# A nanobody against an ASCH domain-containing protein

The starting design was a 114-residue nanobody modelled against an ASCH domain-containing protein from Elusimicrobiaceae.

Target sequence: MNKLHLPLTYHWFDEIESGRKTCEYRRFTEGWSKRLSRLKKSDLVVFHRGYSSRTITRRIVNIRLVDGWNLPNEVYQFFGRPNESRFFEITFE

Starting nanobody: QVQLVESGGGLVQAGGSLRLSCAASGSISSYFVIGWYRQAPGKQRELVAAIINNDFTSYADSVKGRFTLSRDNAKNTVYLQMNSLKPEDTAVYYCNVFIRREYWGQGTQVTVSS

Computed backbone of the complex, before any changes:
């Protein structure tokens, strides 16, 4: 069983902790491809609240590849030139 | 170097079906991403369907329920079954794989007449 560790800002961590946010996005790059290449359904993602020791764990439900113009509006603006890239969408529960 | 050869395109009437094939030169079970893209004249190439890590399968919303991605690892071949075709599905369809870098096929034309 593999674990993916993702540090998040306090805001995004709290959104996941509350259950309001069930997806995370990362640009499709060689580095992220390598990090994600070991994951299967029901592997775990461990979110870290900033640099604190506080964590929460979720189960990976799906990983999608999506075009940048299909990112949700609230995520779209955090990426530079999203229309030029594809993104990993990691869905968890 | 990975070589990809698409086939199965053609002309079909709306409501019809086609099955696209992508034969790969390497073992597809080792590929991180295997996918189909399409590009209509004057439009950006868009993702249609993908398998990630041999485990995660996803589809563009516009094709979900109509298209099915499958594979035959023994033949190193990936399939896109396209049902209930619409004129807006008209495009060149490309096979794409990622191992440590991307590889693209040359494309196969799909034309859906009304």
């Amino acid at each position: 069983m593999n674990k993916l560790h993702l540090p998040l800002t306090y805001h995004w961590f709290d959104e996941i902790e509350s259950g309001r946010k069930t997806c995370e996005y990362r640009r499709f790059t060689e580095g992220w491809s390598k990090r994600l290449s070991r994951l299967k359904k029901s592997d775990l993602v461990v979110f870290h609240r900033g640099y604190s020791s506080r964590t929460i764990t979720r189960r990976i439900v799906n990983i999608r590849l999506v075009d940048g113009w299909n990112l949700p509006n609230e995520v779209y603006q955090f990426f530079g030139r999203p229309n030029e890239s594809r993104f990993f969408e990691i869905t968890f529960e | 170097q990975v070589q990809l050869v698409e086939s199965g395109g053609g002309l079909v009437q709306a409501g019809g079906s086609l099955r696209l094939s992508c034969a790969a030169s390497g073992s597809i079970s080792s590929y991180f991403v295997i996918g189909w893209y399409r590009q209509a004249p004057g439009k950006q190439r868009e993702l249609v369907a993908a398998i990630i890590n041999n485990d995660f399968t996803s589809y563009a919303d516009s094709v979900k329920g109509r298209f099915t991605l499958s594979r035959d690892n023994a033949k190193n071949t990936v399939y896109l079954q396209m049902n209930s075709l619409k004129p807006e599905d008209t495009a060149v369809y490309y096979c794409n794989v990622f191992i440590r870098r991307e590889y693209w096929g040359q494309g196969t034309q799909v034309t859906v007449s009304s």

Residues are numbered sequentially along each chain, not by an antibody scheme. The nanobody's CDR2 loop set Ile52 against target Ile63, Arg64, Leu65 and Phe88, and Phe56 against target Leu39, Lys40, Lys41, Ile60, Asn62 and Ile63. Between them, Asn53 and Asp55 hydrogen-bonded to target backbone. Phe32 in CDR1 lay on a target helix around Ser33, Phe98 in CDR3 met target Phe28, and Glu102 formed a salt bridge with target Arg86. The framework reached target Leu65, Asp67, Trp69 and Arg86.

Every structure and every effect on binding here was computed, not measured. Each design carried one or two swaps in the parent, meaning the best nanobody up to that point.

## Asparagine 96 to phenylalanine

Basically, this swap was predicted to leave binding where it was. Asn96 had only grazed target Arg86, whereas the ring packed against Arg86 and Phe28. Elsewhere, Asn53 lost its hydrogen bond to target Leu36 and Glu102 left target Phe28, so gains and losses may have cancelled. The parent stayed.

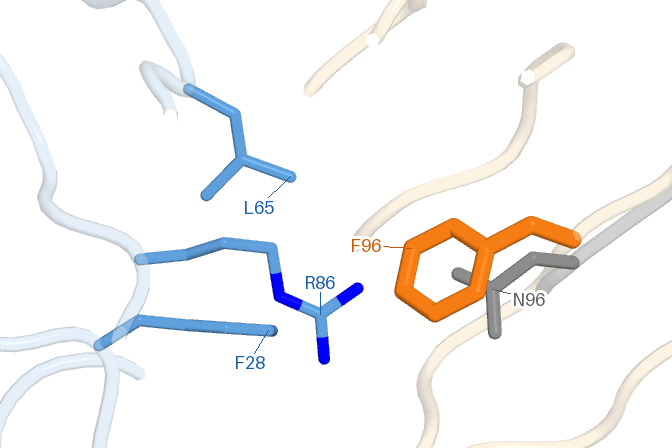
Asparagine 96 to phenylalanine near target Phe28, Leu65 and Arg86, with the old side chain gray, the new one orange and target residues blue. Dashes in these pictures mark polar contacts in a single prediction; the description keeps to bonds found in a majority of the models.

## Phenylalanine 32 to tyrosine, phenylalanine 98 to alanine

When Tyr32 and Ala98 went into the binder, predicted affinity fell. Tyr32 kept target Ser33 and Ser37 and added Lys34, but gave up Leu36 and Phe88. Ala98 scarcely reached target Phe28, which the old ring had covered. Lost hydrophobic contact at either site could account for the decline, and the pair was dropped.

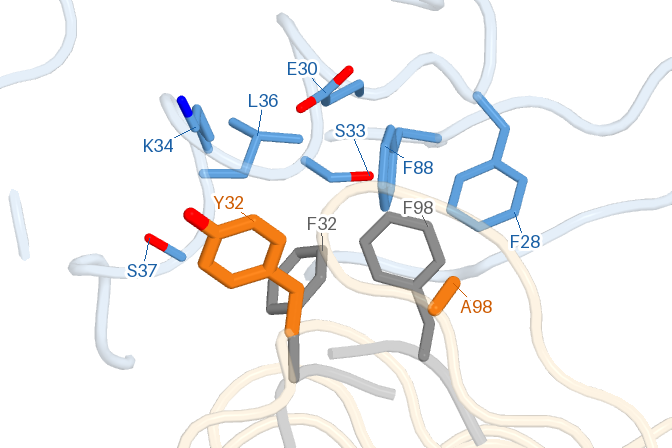
Phenylalanine 32 to tyrosine and phenylalanine 98 to alanine, with target Phe28, Ser33, Lys34 and Phe88.

## Phenylalanine 32 to leucine, phenylalanine 98 to leucine

The Leu32 and Leu98 variant was a stronger predicted binder than the parent, and replaced it. Leu32 touched only target Ser33 and Lys34, while Leu98 held on to Phe28. Binder Val33 now reached target Phe28 and Phe88, and Ala50 took over from Ile52 on target Leu65, although two CDR2 hydrogen bonds disappeared. The smaller side chains perhaps let their neighbours settle closer.

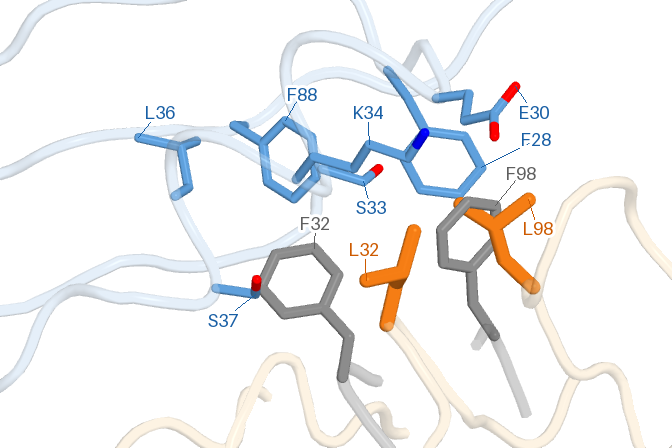
Phenylalanines 32 and 98 to leucine, with target Phe28, Ser33, Lys34 and Phe88.

## Leucine 32 to histidine, leucine 98 to glycine

With His32 and Gly98, the binder was computed to bind more weakly, and the parent stood. His32 exchanged target Ser33 and Lys34 for Ser37, and glycine left target Phe28 almost untouched. Binder Ile99 moved onto target Phe28, Thr29 and Glu30, apparently without making up the loss.

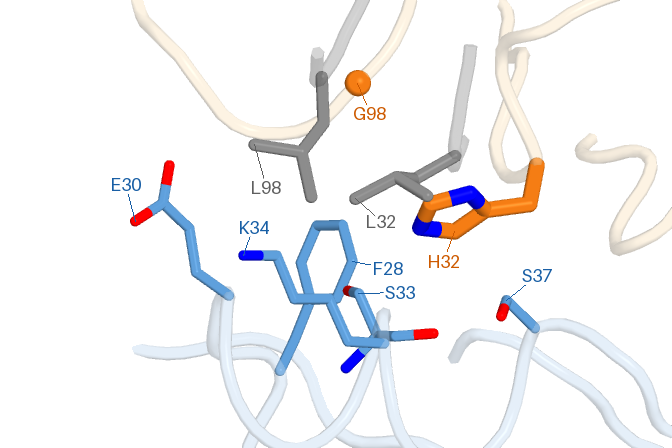
Leucine 32 to histidine and leucine 98 to glycine, with target Phe28, Ser33, Lys34 and Ser37.

## Asparagine 53 to serine, isoleucine 99 to glycine

In the Ser53 and Gly99 variant, predicted recognition of the target was better, and both swaps were carried forward. Ser53 still lay on target Ser37 and kept the backbone hydrogen bond to Leu39, though not that to Ser37. Ile52 regained target Leu65 and Asp55 regained target Lys41, while Val33 left target Phe88. Position 99 barely met the target either way. A better-seated CDR2 is a plausible explanation, but neither swap was tested alone.

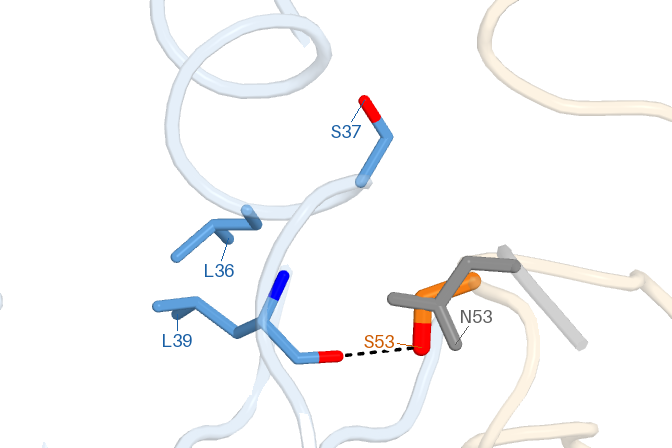
Asparagine 53 to serine beside target Leu36, Ser37 and Leu39.

## Isoleucine 52 to lysine

Lysine at position 52 pushed predicted binding sharply downward and was discarded. It kept target Phe88 and hydrogen-bonded to the backbone of Leu36, but abandoned Ile63, Arg64 and Leu65. Neighbouring Ser53 lost both its contacts. A flexible, charged side chain probably suited this largely hydrophobic patch poorly.

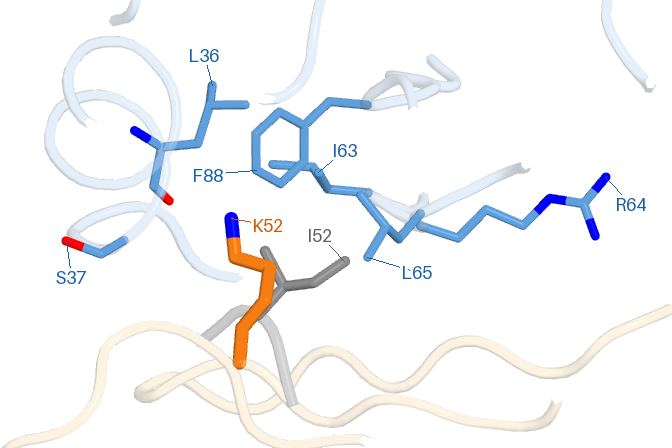
Isoleucine 52 to lysine among target Leu36, Ile63, Leu65 and Phe88.

## Phenylalanine 56 to glutamate, arginine 100 to glutamate

When Glu56 and Glu100 were introduced, predicted affinity fell steeply, and the parent was retained. No reliable pose emerged, so new contacts could not be read. Phe56 had lain among aliphatic and lysine side chains of the target, whereas Arg100 had only brushed target Glu30. Losing the ring seems the likelier cause, though charge repulsion at Glu30 could have contributed.

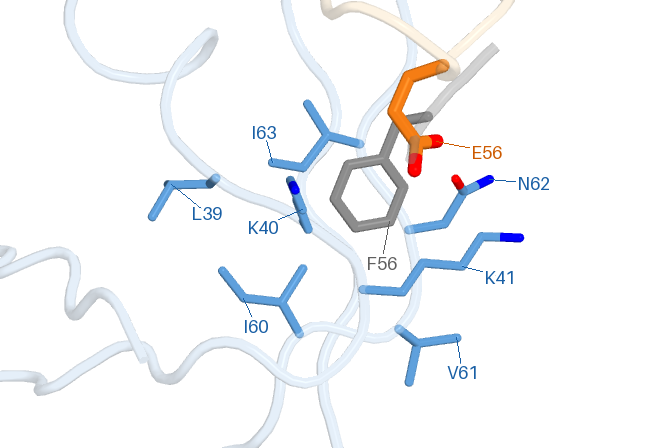
Phenylalanine 56 to glutamate near target Leu39, Lys41, Ile60 and Ile63.

## Aspartate 55 to isoleucine

The Ile55 variant was a weaker predicted binder and was set aside. Aspartate had rested on target Lys40 and Lys41 and hydrogen-bonded to the latter's backbone, but isoleucine kept only Lys40. Val33 recovered target Phe88 to no net benefit. A polar, acidic residue appears the better match for these two lysines.

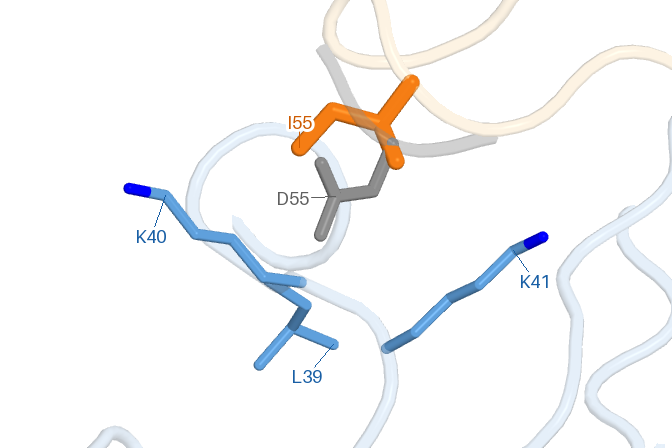
Aspartate 55 to isoleucine beside target Leu39, Lys40 and Lys41.

## Serine 53 to leucine, phenylalanine 56 to leucine

Carrying Leu53 and Leu56, the binder was expected to bind far more weakly than the parent, which remained. The model could not place it with confidence. Leucine lacks both the hydroxyl of Ser53, which had bonded to target Leu39, and the broad, flat face of Phe56. Either loss might have unseated the loop.

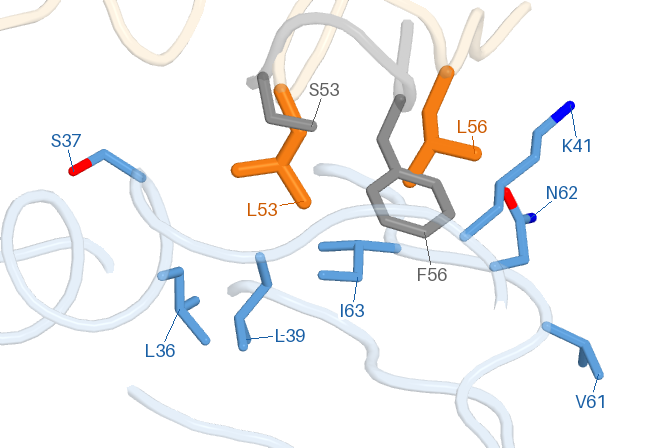
Serine 53 and phenylalanine 56 to leucine, with target Ser37, Leu39, Lys41 and Ile63.

## Leucine 32 to tyrosine

In the Tyr32 variant, modelled recognition improved, making it the new parent. Tyrosine kept target Ser33 and Lys34 and extended to Glu30. Val33 returned to target Phe88, and Arg100 packed on target Glu30. A long ring with a polar tip plausibly suits this polar helix face. In hindsight, Ala98 became the likelier liability in the earlier tyrosine design, although the parents differed.

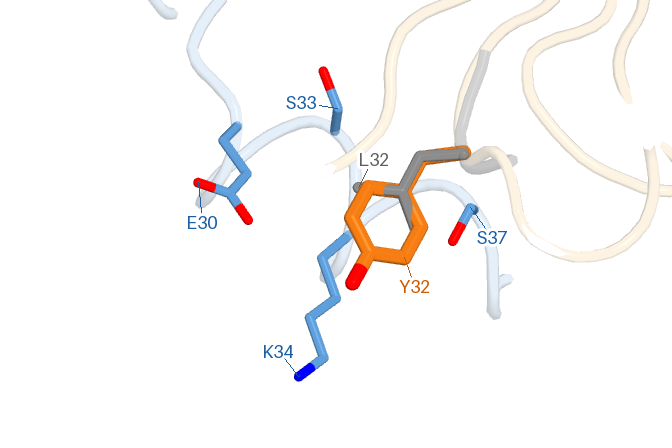
Leucine 32 to tyrosine along target Glu30, Ser33, Lys34 and Ser37.

## Valine 33 to methionine, isoleucine 52 to valine

Together, Met33 and Val52 moved predicted binding downward, and neither was kept. Met33 retained target Ser33 and Phe88 but lost Phe28. Val52, one carbon shorter than isoleucine, held only target Ile63 and relinquished Arg64, Leu65 and Phe88. Phe56 also slipped off target Leu39. Even conservative swaps seemed to loosen this packing.

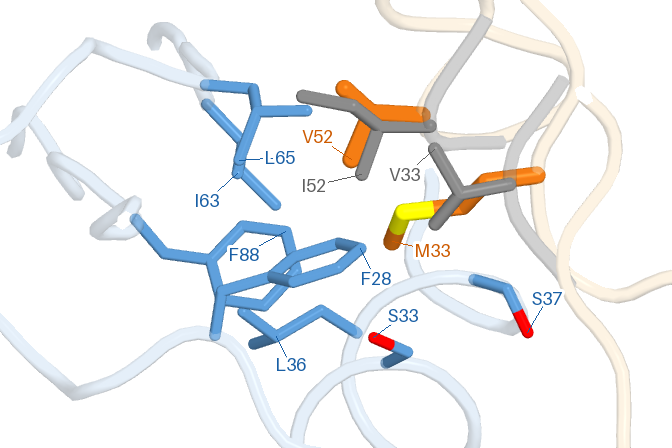
Valine 33 to methionine and isoleucine 52 to valine, with target Phe28, Ile63, Leu65 and Phe88.

## Isoleucine 52 to tyrosine, phenylalanine 56 to aspartate

Putting Tyr52 and Asp56 into the binder greatly lowered its predicted affinity, so the parent stayed. The complex had no dependable pose. Both residues that had flanked target Ile63 changed at once: tyrosine may have crowded its site, while a short carboxylate could hardly replace the ring's nonpolar surface.

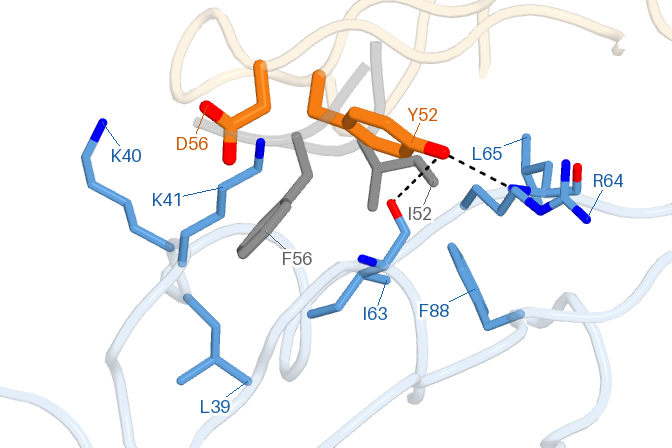
Isoleucine 52 to tyrosine and phenylalanine 56 to aspartate, with target Leu39, Ile63, Leu65 and Phe88.

## Phenylalanine 56 to histidine, glutamate 102 to aspartate

The His56 and Asp102 variant was a much weaker predicted binder and was not pursued. Its placement was too uncertain to assign contacts. Histidine offers a smaller, more polar ring than phenylalanine, and aspartate shortens the side chain that had formed the salt bridge with target Arg86. Their shares of the loss could not be separated.

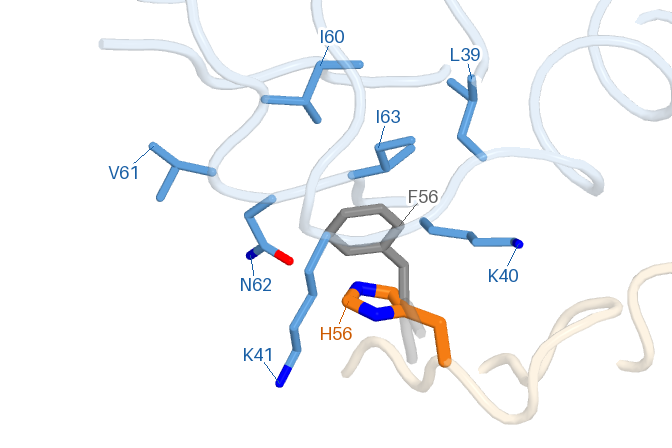
Phenylalanine 56 to histidine, laid onto the parent's pose, near target Leu39, Lys41, Ile60 and Ile63.

## Tyrosine 32 to asparagine, serine 53 to tyrosine

With Asn32 and Tyr53, the binder was computed to bind far more weakly, and both were rejected. Asn32 reached only target Ser33. Tyr53 stayed on target Ser37 but lost the hydrogen bond to Leu39. Binder Asn54 bonded to that backbone instead, while Ile52 and Asp55 shed contacts, suggesting that the bulky ring had displaced CDR2.

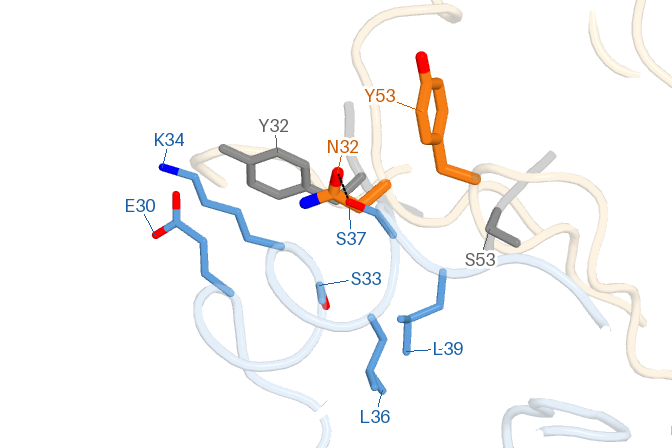
Tyrosine 32 to asparagine and serine 53 to tyrosine, with target Glu30, Ser33, Ser37 and Leu39.

## Glycine 99 to leucine

In the Leu99 variant, predicted recognition was intact but no better, so glycine remained. Either residue merely skimmed target Glu30, and the only addition was Glu102 against target Phe28. This tolerance hints that Ser53 had mattered more than Gly99 when they arrived together.

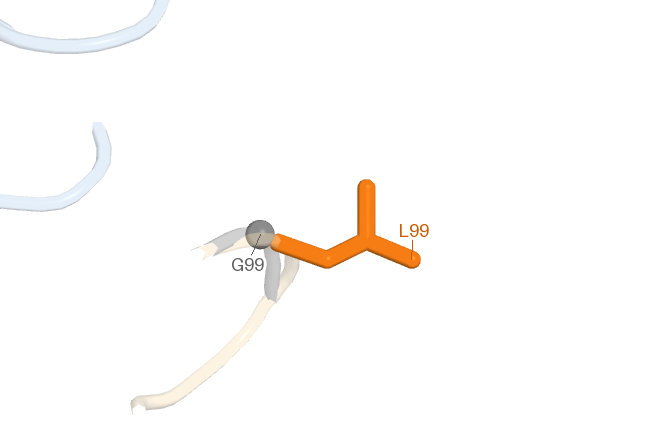
Glycine 99 to leucine, with no target residue close enough to be drawn.

## Isoleucine 52 to threonine, phenylalanine 56 to tyrosine

Basically, Thr52 with Tyr56 was predicted to push binding down, leaving the parent in place. Thr52 made no lasting contact. Tyr56 kept target Lys41, Asn62 and Ile63 and hydrogen-bonded to the Lys41 backbone, but lost Leu39, Lys40 and Ile60. Binder Asn54 replaced Ser53 against the target. Unlike the other designs altered at position 56, this one kept a readable pose, perhaps because a large aromatic ring remained.

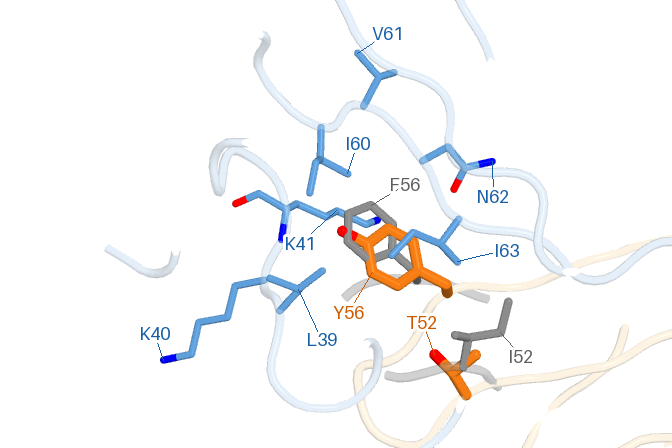
Isoleucine 52 to threonine and phenylalanine 56 to tyrosine, with target Leu39, Lys41, Asn62 and Ile63.

## Serine 30 to arginine, tyrosine 32 to histidine

When Arg30 and His32 went in, predicted affinity held, and the parent was kept. Position 30 had no persistent contact before or after. His32 preserved target Ser33 and Lys34, losing only Glu30. A smaller polar ring thus seemed adequate, which casts suspicion on Gly98 in the earlier design containing His32.

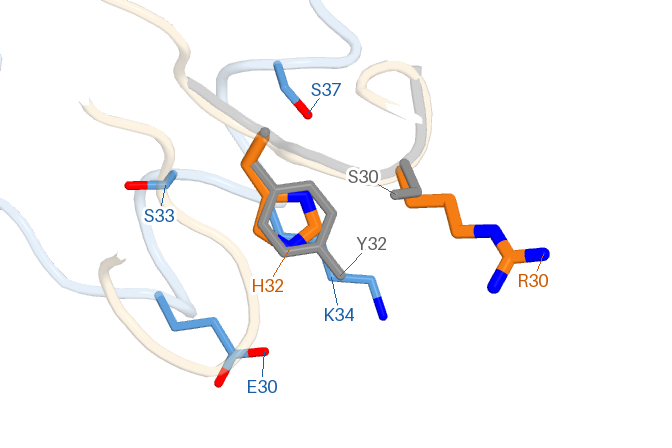
Serine 30 to arginine and tyrosine 32 to histidine, with target Glu30, Ser33, Lys34 and Ser37.

## Valine 33 to tyrosine, isoleucine 52 to glutamine

The Tyr33 and Gln52 variant was a far weaker predicted binder and was abandoned. Tyr33 left target Phe28, Ser33 and Phe88 for Leu65. Gln52 traded all of isoleucine's packing for a hydrogen bond to the backbone of target Ile63, and Ser53 disengaged. New hydrogen bonds, including those from binder Asn54, apparently could not replace hydrophobic fit.

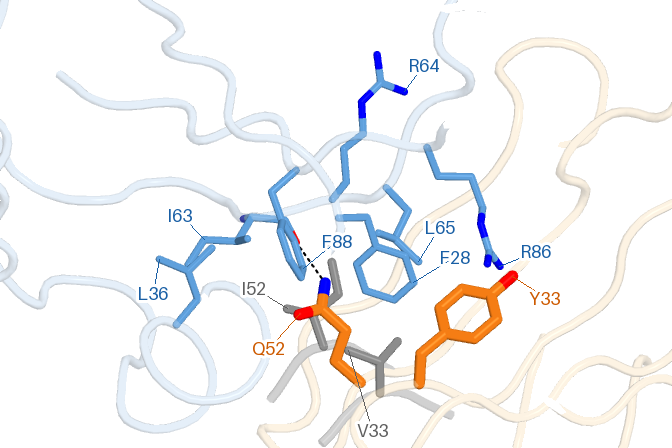
Valine 33 to tyrosine and isoleucine 52 to glutamine, with target Phe28, Ile63, Leu65 and Phe88.

## Serine 53 to alanine, arginine 100 to lysine

With Ala53 and Lys100, the binder was expected to bind more weakly, and the parent stood. Alanine still touched target Ser37 but, lacking a hydroxyl, lost the hydrogen bond to Leu39. Lys100 only grazed target Glu30, and Asp55 packed less with target Lys41. Either swap could have been responsible.

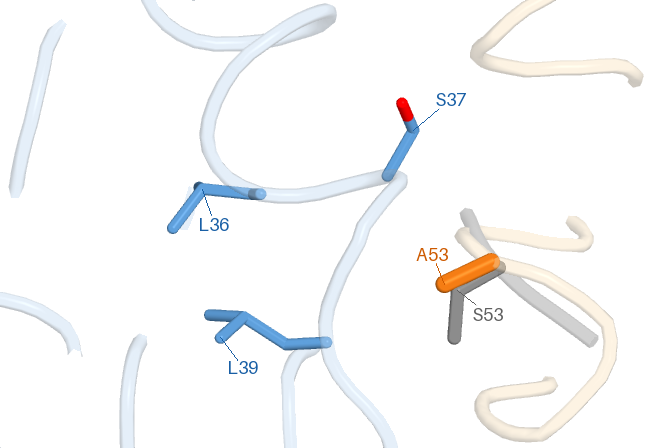
Serine 53 to alanine beside target Leu36, Ser37 and Leu39.

## The final design

The best design overall was the one created by leucine 32 to tyrosine. It differed from the start by Tyr32, Ser53, Leu98 and Gly99, and was predicted to bind far better, with a confidently modelled interface.

Final nanobody: QVQLVESGGGLVQAGGSLRLSCAASGSISSYYVIGWYRQAPGKQRELVAAIISNDFTSYADSVKGRFTLSRDNAKNTVYLQMNSLKPEDTAVYYCNVLGRREYWGQGTQVTVSS

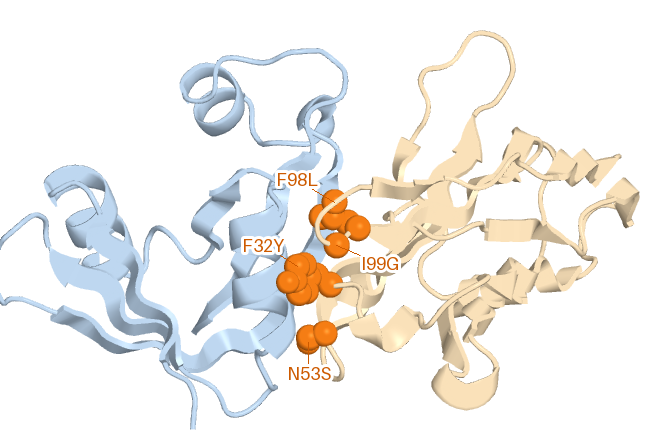
The final complex, with the target pale blue, the binder pale orange and the side chains that differ from the start as orange spheres.

## What this target wants from a binder

The predictions favored a hydrophobic core built on CDR2: isoleucine at 52 against target Ile63, Leu65 and Phe88, and phenylalanine at 56 among target Leu39, Lys41, Ile60 and Ile63. Every design that altered either fared worse, though only Lys52 was tested alone. Between them, the preference was for a small hydrogen-bond donor at 53, facing the target Leu39 backbone, and aspartate at 55 beside the target's lysines.

Around that core, the predictions favored tyrosine, or possibly histidine, at 32 on the target helix, compact valine at 33, and leucine at 98 on target Phe28. The final model also held salt bridges from binder Glu102 to target Arg86 and from binder Asp61 to target Arg64, neither tested in isolation. Positions 30, 96 and 99 tolerated the swaps tried. On this computed evidence, the things to avoid are polar or shortened side chains at 52, loss of the large ring at 56, bulk at 33 or 53, an aliphatic residue at 55, and too little side chain at 98.